# Shaping a nanobody against RelE

The target is the mRNA interferase toxin RelE.

Target sequence: MTYSLEFDRRALKEWNKLGDTLRQQFKKKLAEVLENPRIEANRLRQLPDCYKLKLRSAGYRLIYQVLDQEVVVFVVAIGKREREAAYQDAQDRISQQPADSLNLP

Starting nanobody, numbered sequentially along the chain: QVQLVESGGGLVQPGGSLRLSCAASGFTFSDYTMIWVRQAPGKGPEWIAYIFDGMPIYRDDSTKGRFTISRDNAKNTLYLQMTSLKPEDTALYYCARGLFSPRNYDYRGPGTQVTVSS

Modelled complex:
């Protein structure tokens, strides 16, 4: 099953600030994620249905949430590994929104 | 002013092919996610495919196998190549300028009709 890709508005701004090389690296990983989004090794314990992608050499992480009902991989936050910025941003953003706000018609 | 104008629709027999185009103006085309959406009579709009930062994304495997989305940023044009067309593909096809998701767009064109019939 192929999932669609959607972004939190703030995560889209973070994506747009990445250099082209980092965006290409994340796109390769996201293409695989859209075909199989629930990779247990990457699951975040404190954030339900959330997973991380890492770019080890660049020190960047991307946090996404899997929305099975909508068939969506929802990118919540992108940031450098230092100080757990992406994780903290994802935690804050998820805690601030209702469960169905992503599907506003 | 933002303008999106679709073309390439028409009447085609089942199994046939069509290539839709969407000419864009009034904005920096390369900066935006672009979406193909269709609406059959009496039904709600259904996104088909979009290109996010050069990455094509399809609603389901059925469209992925038969439809190809592409864009030419130098010509400010979005394309949808459709093959193996079926009667259930009959709809108004329009392009849209995306925001955060294929369901969230701020401008659309008037559309081009695709009719698949014997």
């Amino acid at each position: 099953m192929t999932y669609s890709l959607e972004f939190d508005r703030r995560a889209l701004k973070e994506w747009n600030k990445l250099g082209d090389t980092l965006r290409q690296q994340f796109k390769k990983k996201l293409a695989e994620v859209l075909e199989n989004p629930r990779i247990e090794a990457n699951r975040l314990r404190q954030l339900p249905d959330c997973y991380k992608l890492k770019l080890r050499s660049a020190g960047y992480r991307l946090i996404y949430q899997v929305l099975d009902q909508e068939v969506v991989v929802f990118v919540v936050a992108i940031g450098k590994r230092e100080r757990e910025a992406a994780y903290q941003d994802a935690q804050d953003r998820i805690s601030q929104q209702p469960a169905d706000s992503l599907n506003l018609p | 002013q933002v303008q999106l104008v679709e073309s390439g629709g028409g009447l085609v027999q089942p199994g046939g092919s069509l290539r839709l185009s969407c000419a864009a103006s009034g904005f920096t085309f390369s900066d935006y996610t672009m979406i193909w959406v269709r609406q059959a009579p009496g039904k709600g709009p259904e996104w088909i495919a979009y290109i996010f930062d050069g990455m094509p994304i399809y609603r389901d495997d059925s469209t992925k196998g038969r439809f190809t989305i592409s864009r030419d940023n130098a010509k400010n044009t979005l394309y949808l190549q459709m093959t193996s067309l079926k009667p259930e593909d009959t709809a108004l096809y329009y392009c849209a300028r995306g925001l955060f998701s294929p369901r969230n767009y701020d401008y659309r064109g008037p559309g081009t009709q695709v009719t698949v019939s014997s």

All structures and binding outcomes here come from prediction, and none has been measured.

## D53W, L99W and F100W

For binding to RelE, D53W with L99W and F100W is predicted to be highly detrimental. In the parent, meaning the best design so far, CDR2 residue D53 forms salt bridges with target R23 and K27. In CDR3, F100 rests against target R9 and L12, and L99 grazes L12. The candidate has no reliable pose, so lost charge and added bulk both remain suspects.

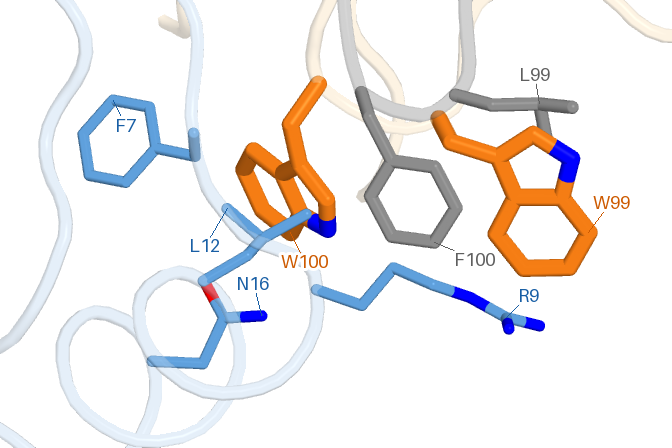
F100W and L99W overlaid on the parent's pose, with old side chains gray, new ones orange, and target F7, R9, L12 and N16 blue. The close-ups each come from a single predicted structure, whose polar contacts are dashed; some don't hold up in repeat predictions, and the text doesn't count them.

## F52M, Y58M and F100Q

According to the prediction, F52M, Y58M and F100Q make the binder far worse at holding RelE. The parent's F52, in CDR2, covers a hydrophobic patch of target L5, F7, L12 and W15, whereas Y58 only brushes target T2. Removing the rings at 52 and 100 plausibly costs packing, but no dependable complex emerges to show it.

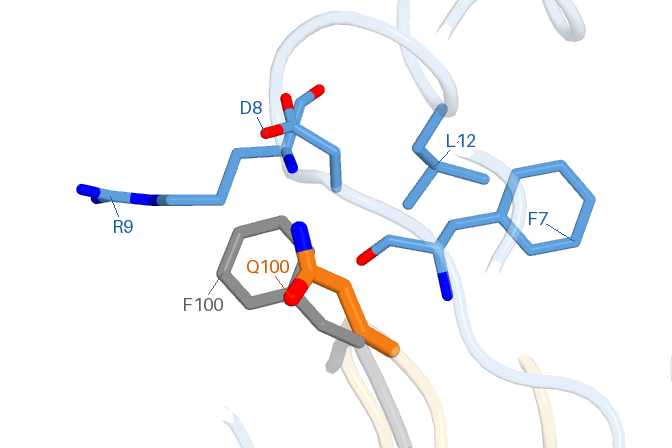
F100Q overlaid on the parent's pose, beside target F7, D8, R9 and L12.

## G54D

When G54D is applied, predicted binding weakens. The CDR2 glycine has no stable contact with RelE, and the candidate's placement is uncertain, so contacts offer no explanation. Perhaps this loop prefers glycine's backbone freedom.

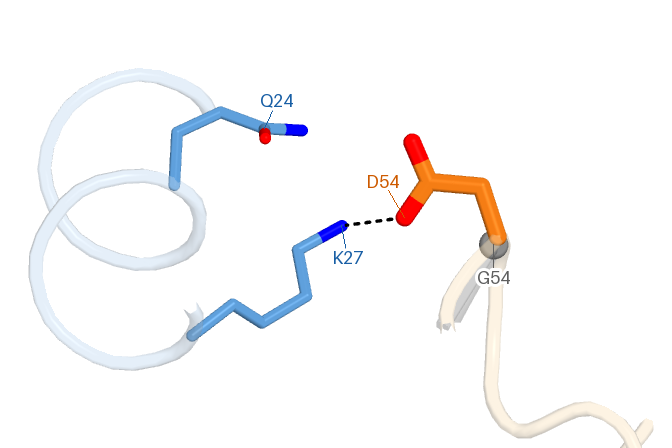
G54D with target Q24 and K27.

## R59Y

Introducing R59Y is expected to lower binding sharply. In the parent, this CDR2 arginine hardly reaches target T2, and the tyrosine version cannot be placed with confidence. So slight a contact does not account for so large a loss.

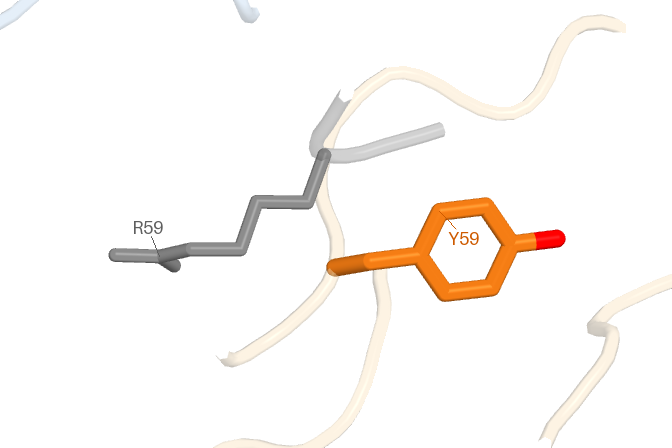
R59Y, with no target residue near enough to draw.

## D53W

With D53W alone, the modelled binder falls far short of the parent. Besides pairing with target R23 and K27, the aspartate hydrogen-bonds to target W15. No convincing pose forms with tryptophan, and I infer that this basic patch needs a carboxylate. This mutation could suffice to explain the first candidate's loss, though that does not clear the other two tryptophans.

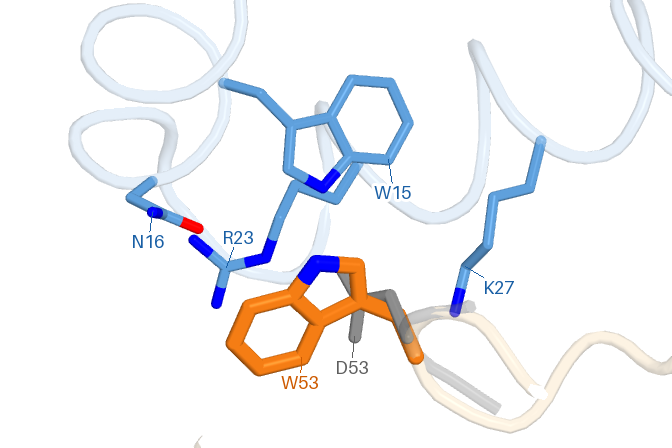
D53W overlaid on the parent's pose, among target W15, N16, R23 and K27.

## I57F

For predicted binding, I57F is beneficial, and this candidate becomes the parent. Both side chains at this CDR2 position lie against target S4, L5 and L34, so the larger ring probably fills the same site more fully.

Elsewhere, binder F100 gains packing with target F7, and binder R103 engages target L102 and N103 in the C-terminal tail. Framework residues W47, D61 and K64 lose their contacts, which suggests those are dispensable.

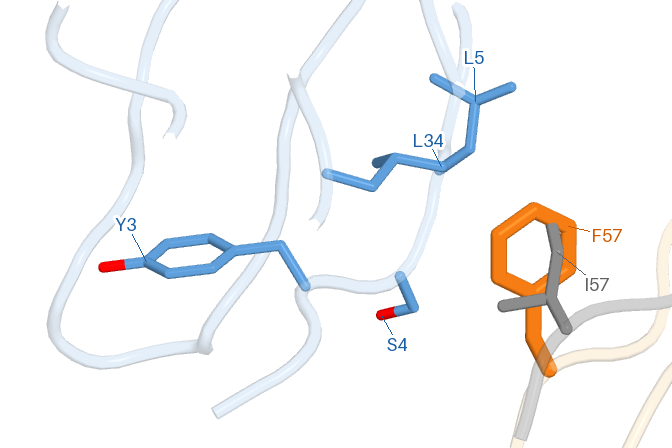
I57F with target Y3, S4, L5 and L34.

## R103L

The prediction has R103L making the binder much worse at holding its target. This CDR3 arginine forms a salt bridge with target E6, lies along the tail, and pairs its backbone with target N103 and L104. Leucine could in principle keep the backbone bonds, so charge and reach are the likelier losses, although the candidate has no trustworthy pose.

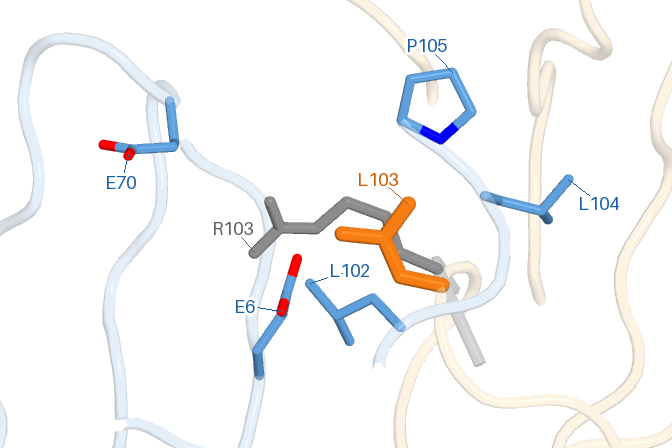
R103L overlaid on the parent's pose, near target E6, L102, L104 and P105.

## G54D, F100Y and S101N

With G54D, F100Y and S101N applied together, computed binding strengthens, and all three carry forward. Binder D54 now forms a salt bridge with target K27, while its neighbor D53 gives up hydrogen bonds to target W15 and K27. In CDR3, Y100 preserves the phenylalanine's contacts with target F7 and R9, and N101 still touches target E6 but lacks the serine's hydrogen bond.

The new salt bridge is a tempting explanation, yet G54D alone is unfavorable in the starting design. Either its effect depends on context or the other mutations outweigh it.

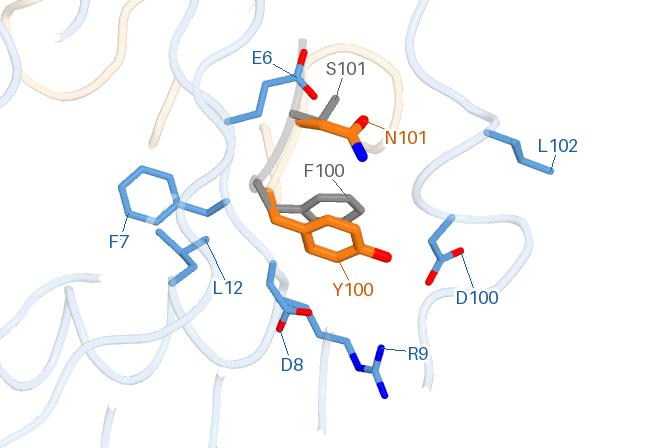
F100Y and S101N with target E6, F7, D8 and R9.

## D31L, F52L and L99D

Introducing D31L, F52L and L99D lowers predicted binding greatly. In CDR1, L31 reaches target N16, where the aspartate has no steady contact. Binder L52 keeps target F7 but loses the ring's contacts with L5 and W15, and D99 merely skims target L12, as the leucine does. Thinner packing and an acid without a target partner may both contribute.

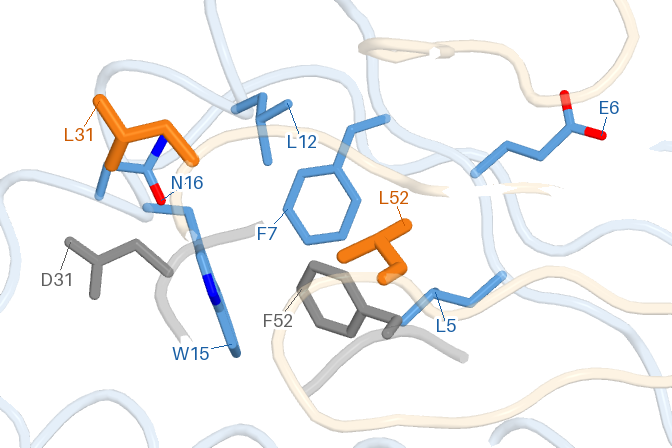
F52L and D31L with target L5, F7, W15 and N16.

## T33I, F52L and L99D

With T33I, F52L and L99D, the binder is predicted to outperform the parent, and replaces it. L52 again loses packing, but D99 now forms a salt bridge with target R9. The retained D31 lies against target N16 and bonds to it through its own backbone. In CDR1, I33 just reaches target L12, where threonine makes no lasting contact.

This candidate shares F52L and L99D with the previous one, so the reversal traces to gaining I33, keeping D31, or both. They may seat the loops so that D99 finds its partner.

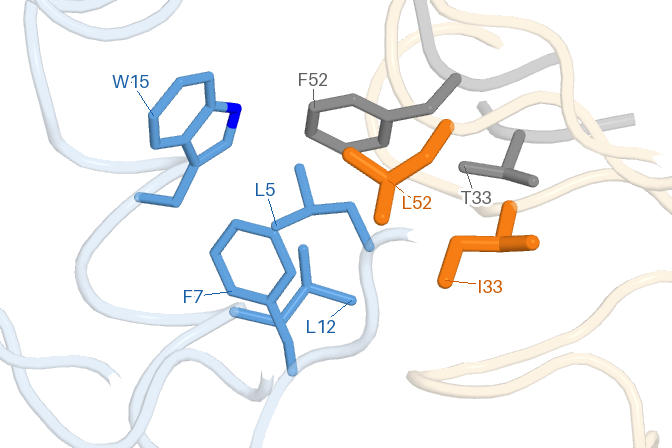
F52L and T33I with target L5, F7, L12 and W15.

## G98S

G98S is beneficial for modelled binding and is kept. Neither glycine nor serine at this CDR3 position makes steady contact with RelE. Its neighbors gain instead: D99 packs against target R9, and Y100 against target D8 and F74. Serine's more restricted backbone may steady the loop in a useful shape.

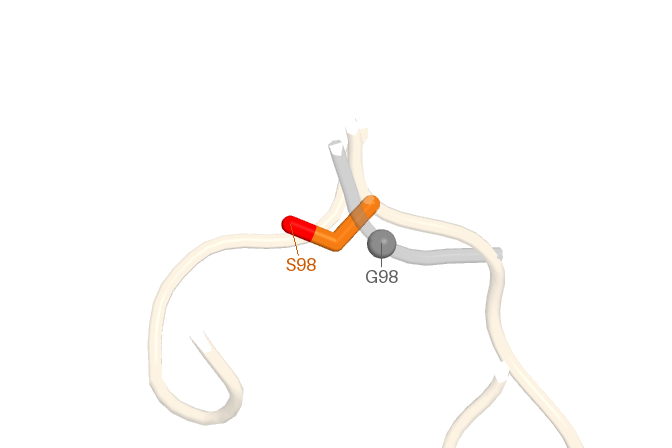
G98S, with no target residue within drawing distance.

## F57M, R59A and Y100M

According to the prediction, F57M, R59A and Y100M leave the binder far less able to hold RelE. M57 touches the same target residues as the ring, but A59 loses the arginine's hydrogen bond to the backbone of target P105. M100 contacts target R9 and the backbone of F7, without the tyrosine's packing on F7, D8 and F74. Any of the three could contribute.

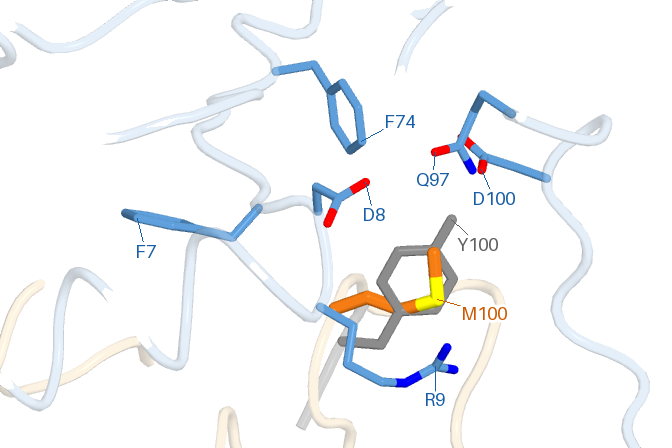
Y100M with target F7, D8, R9 and F74.

## Y50R

When Y50R is applied, binding is expected to weaken severely. The CDR2 tyrosine hydrogen-bonds to the backbone of target L5, in a strand. A flexible, charged arginine probably replaces that rigidly held hydroxyl poorly, though the candidate's pose is too uncertain to confirm this.

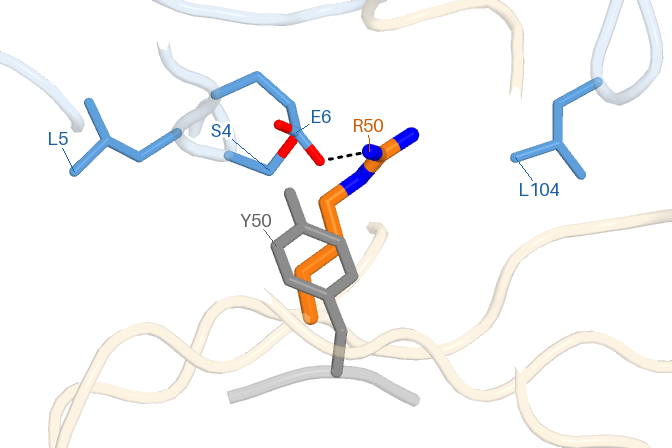
Y50R with target S4, L5, E6 and L104.

## R103F, N104H and Y105H

Introducing R103F, N104H and Y105H cuts computed binding steeply. All three CDR3 residues hold RelE's tail in the parent: R103 pairs with its backbone, N104 bonds to the backbone of target S101, and Y105 lies on target N103 and L104. No reliable complex is found. Losing the salt bridge to target E6 may be enough, as R103L suggests.

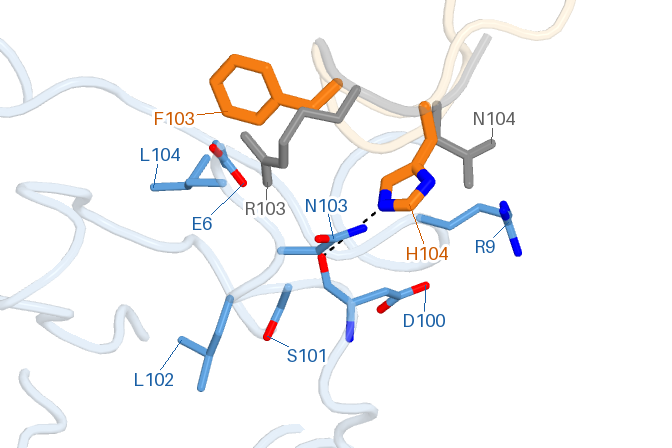
R103F and N104H with target E6, S101, L102, N103 and L104.

## F57N, Y100A and R103K

With F57N, Y100A and R103K, the binder underperforms the parent in the prediction. N57 gains a hydrogen bond to the backbone of target L5 but stops packing on L5 and L34, and A100 retains only target R9. K103 preserves both the salt bridge to target E6 and the backbone pairing with the tail. That may be why the loss is milder than with uncharged replacements, and it points toward the missing rings as the cost.

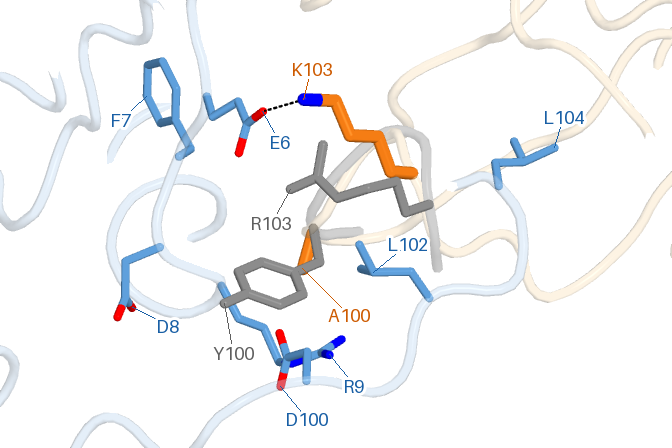
R103K and Y100A with target E6, F7, R9, L102 and L104.

## S30I, D54E and Y105D

For predicted binding, S30I, D54E and Y105D are together detrimental. CDR1 position 30 only brushes target N16 either way, and E54 keeps the salt bridge to target K27. D105, however, loses the tyrosine's hold on target N103 and L104, and framework V37 and P45 also release L104. A charge beside that hydrophobic contact seems the likeliest cause.

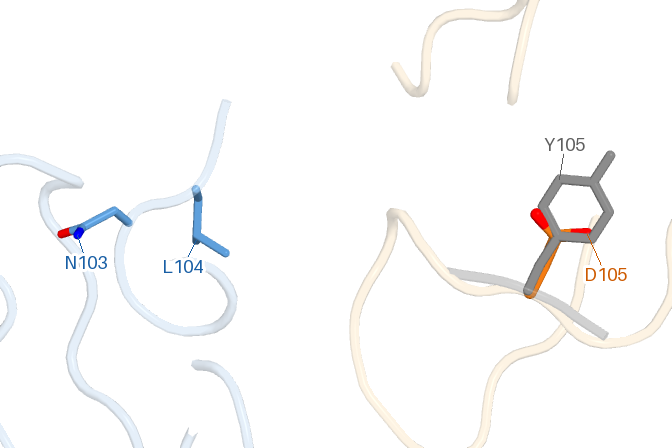
Y105D with target N103 and L104.

## F57M, N101V and R103I

F57M, N101V and R103I are predicted to make the binder far worse at holding RelE. M57 loses target L34, and V101 trades a hydrogen bond to target D100 for packing on E6. I103 scarcely meets target N103, with neither the arginine's salt bridge nor its backbone pairing. This fits the other uncharged replacements at 103, though the mutation is not isolated here.

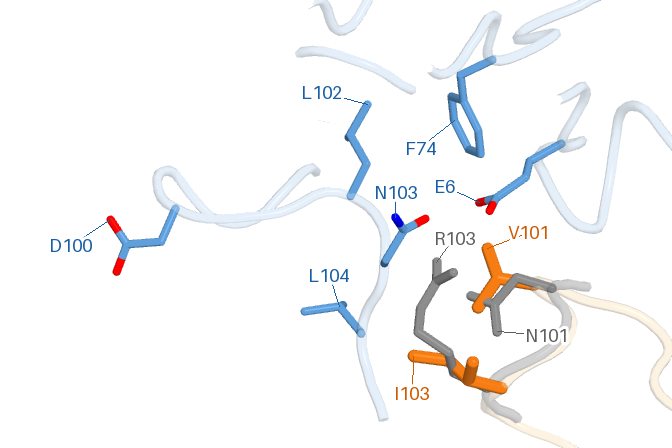
R103I and N101V with target E6, D100, L102, N103 and L104.

## What RelE wants from a binder

The best design is the G98S candidate, which also carries T33I, F52L, G54D, I57F, L99D, F100Y and S101N. It is predicted to bind far better than the starting nanobody, with a confidently modelled interface.

Final sequence: QVQLVESGGGLVQPGGSLRLSCAASGFTFSDYIMIWVRQAPGKGPEWIAYILDDMPFYRDDSTKGRFTISRDNAKNTLYLQMTSLKPEDTALYYCARSDYNPRNYDYRGPGTQVTVSS

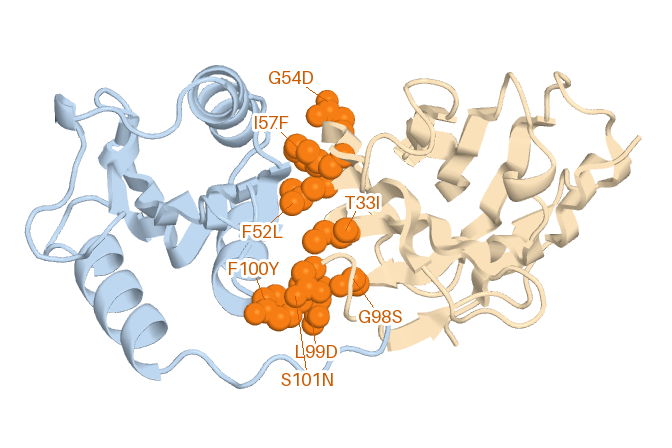
The final complex, with RelE pale blue, the nanobody pale orange, and side chains that differ from the start as orange spheres.

The predictions favor complementary charges: an aspartate at binder position 53 facing target R23 and K27, and a long cation at 103 facing target E6. Acids at 54 and 99 can pair with target K27 and R9, but appear in improved designs only alongside other mutations.

They also favor aromatic side chains: binder Y50 bonding to the backbone of target L5, F57 against target S4, L5 and L34, and, on less direct evidence, Y100 across target F7 to R9 and Y105 on the tail. Leucine can serve at 52 when D31 and I33 are present, and serine at 98 helps without steady contact of its own.

The changes to avoid are neutralizing binder positions 53 or 103, putting a charge at 50 or 105, replacing R59, and stripping the rings from 57 and 100.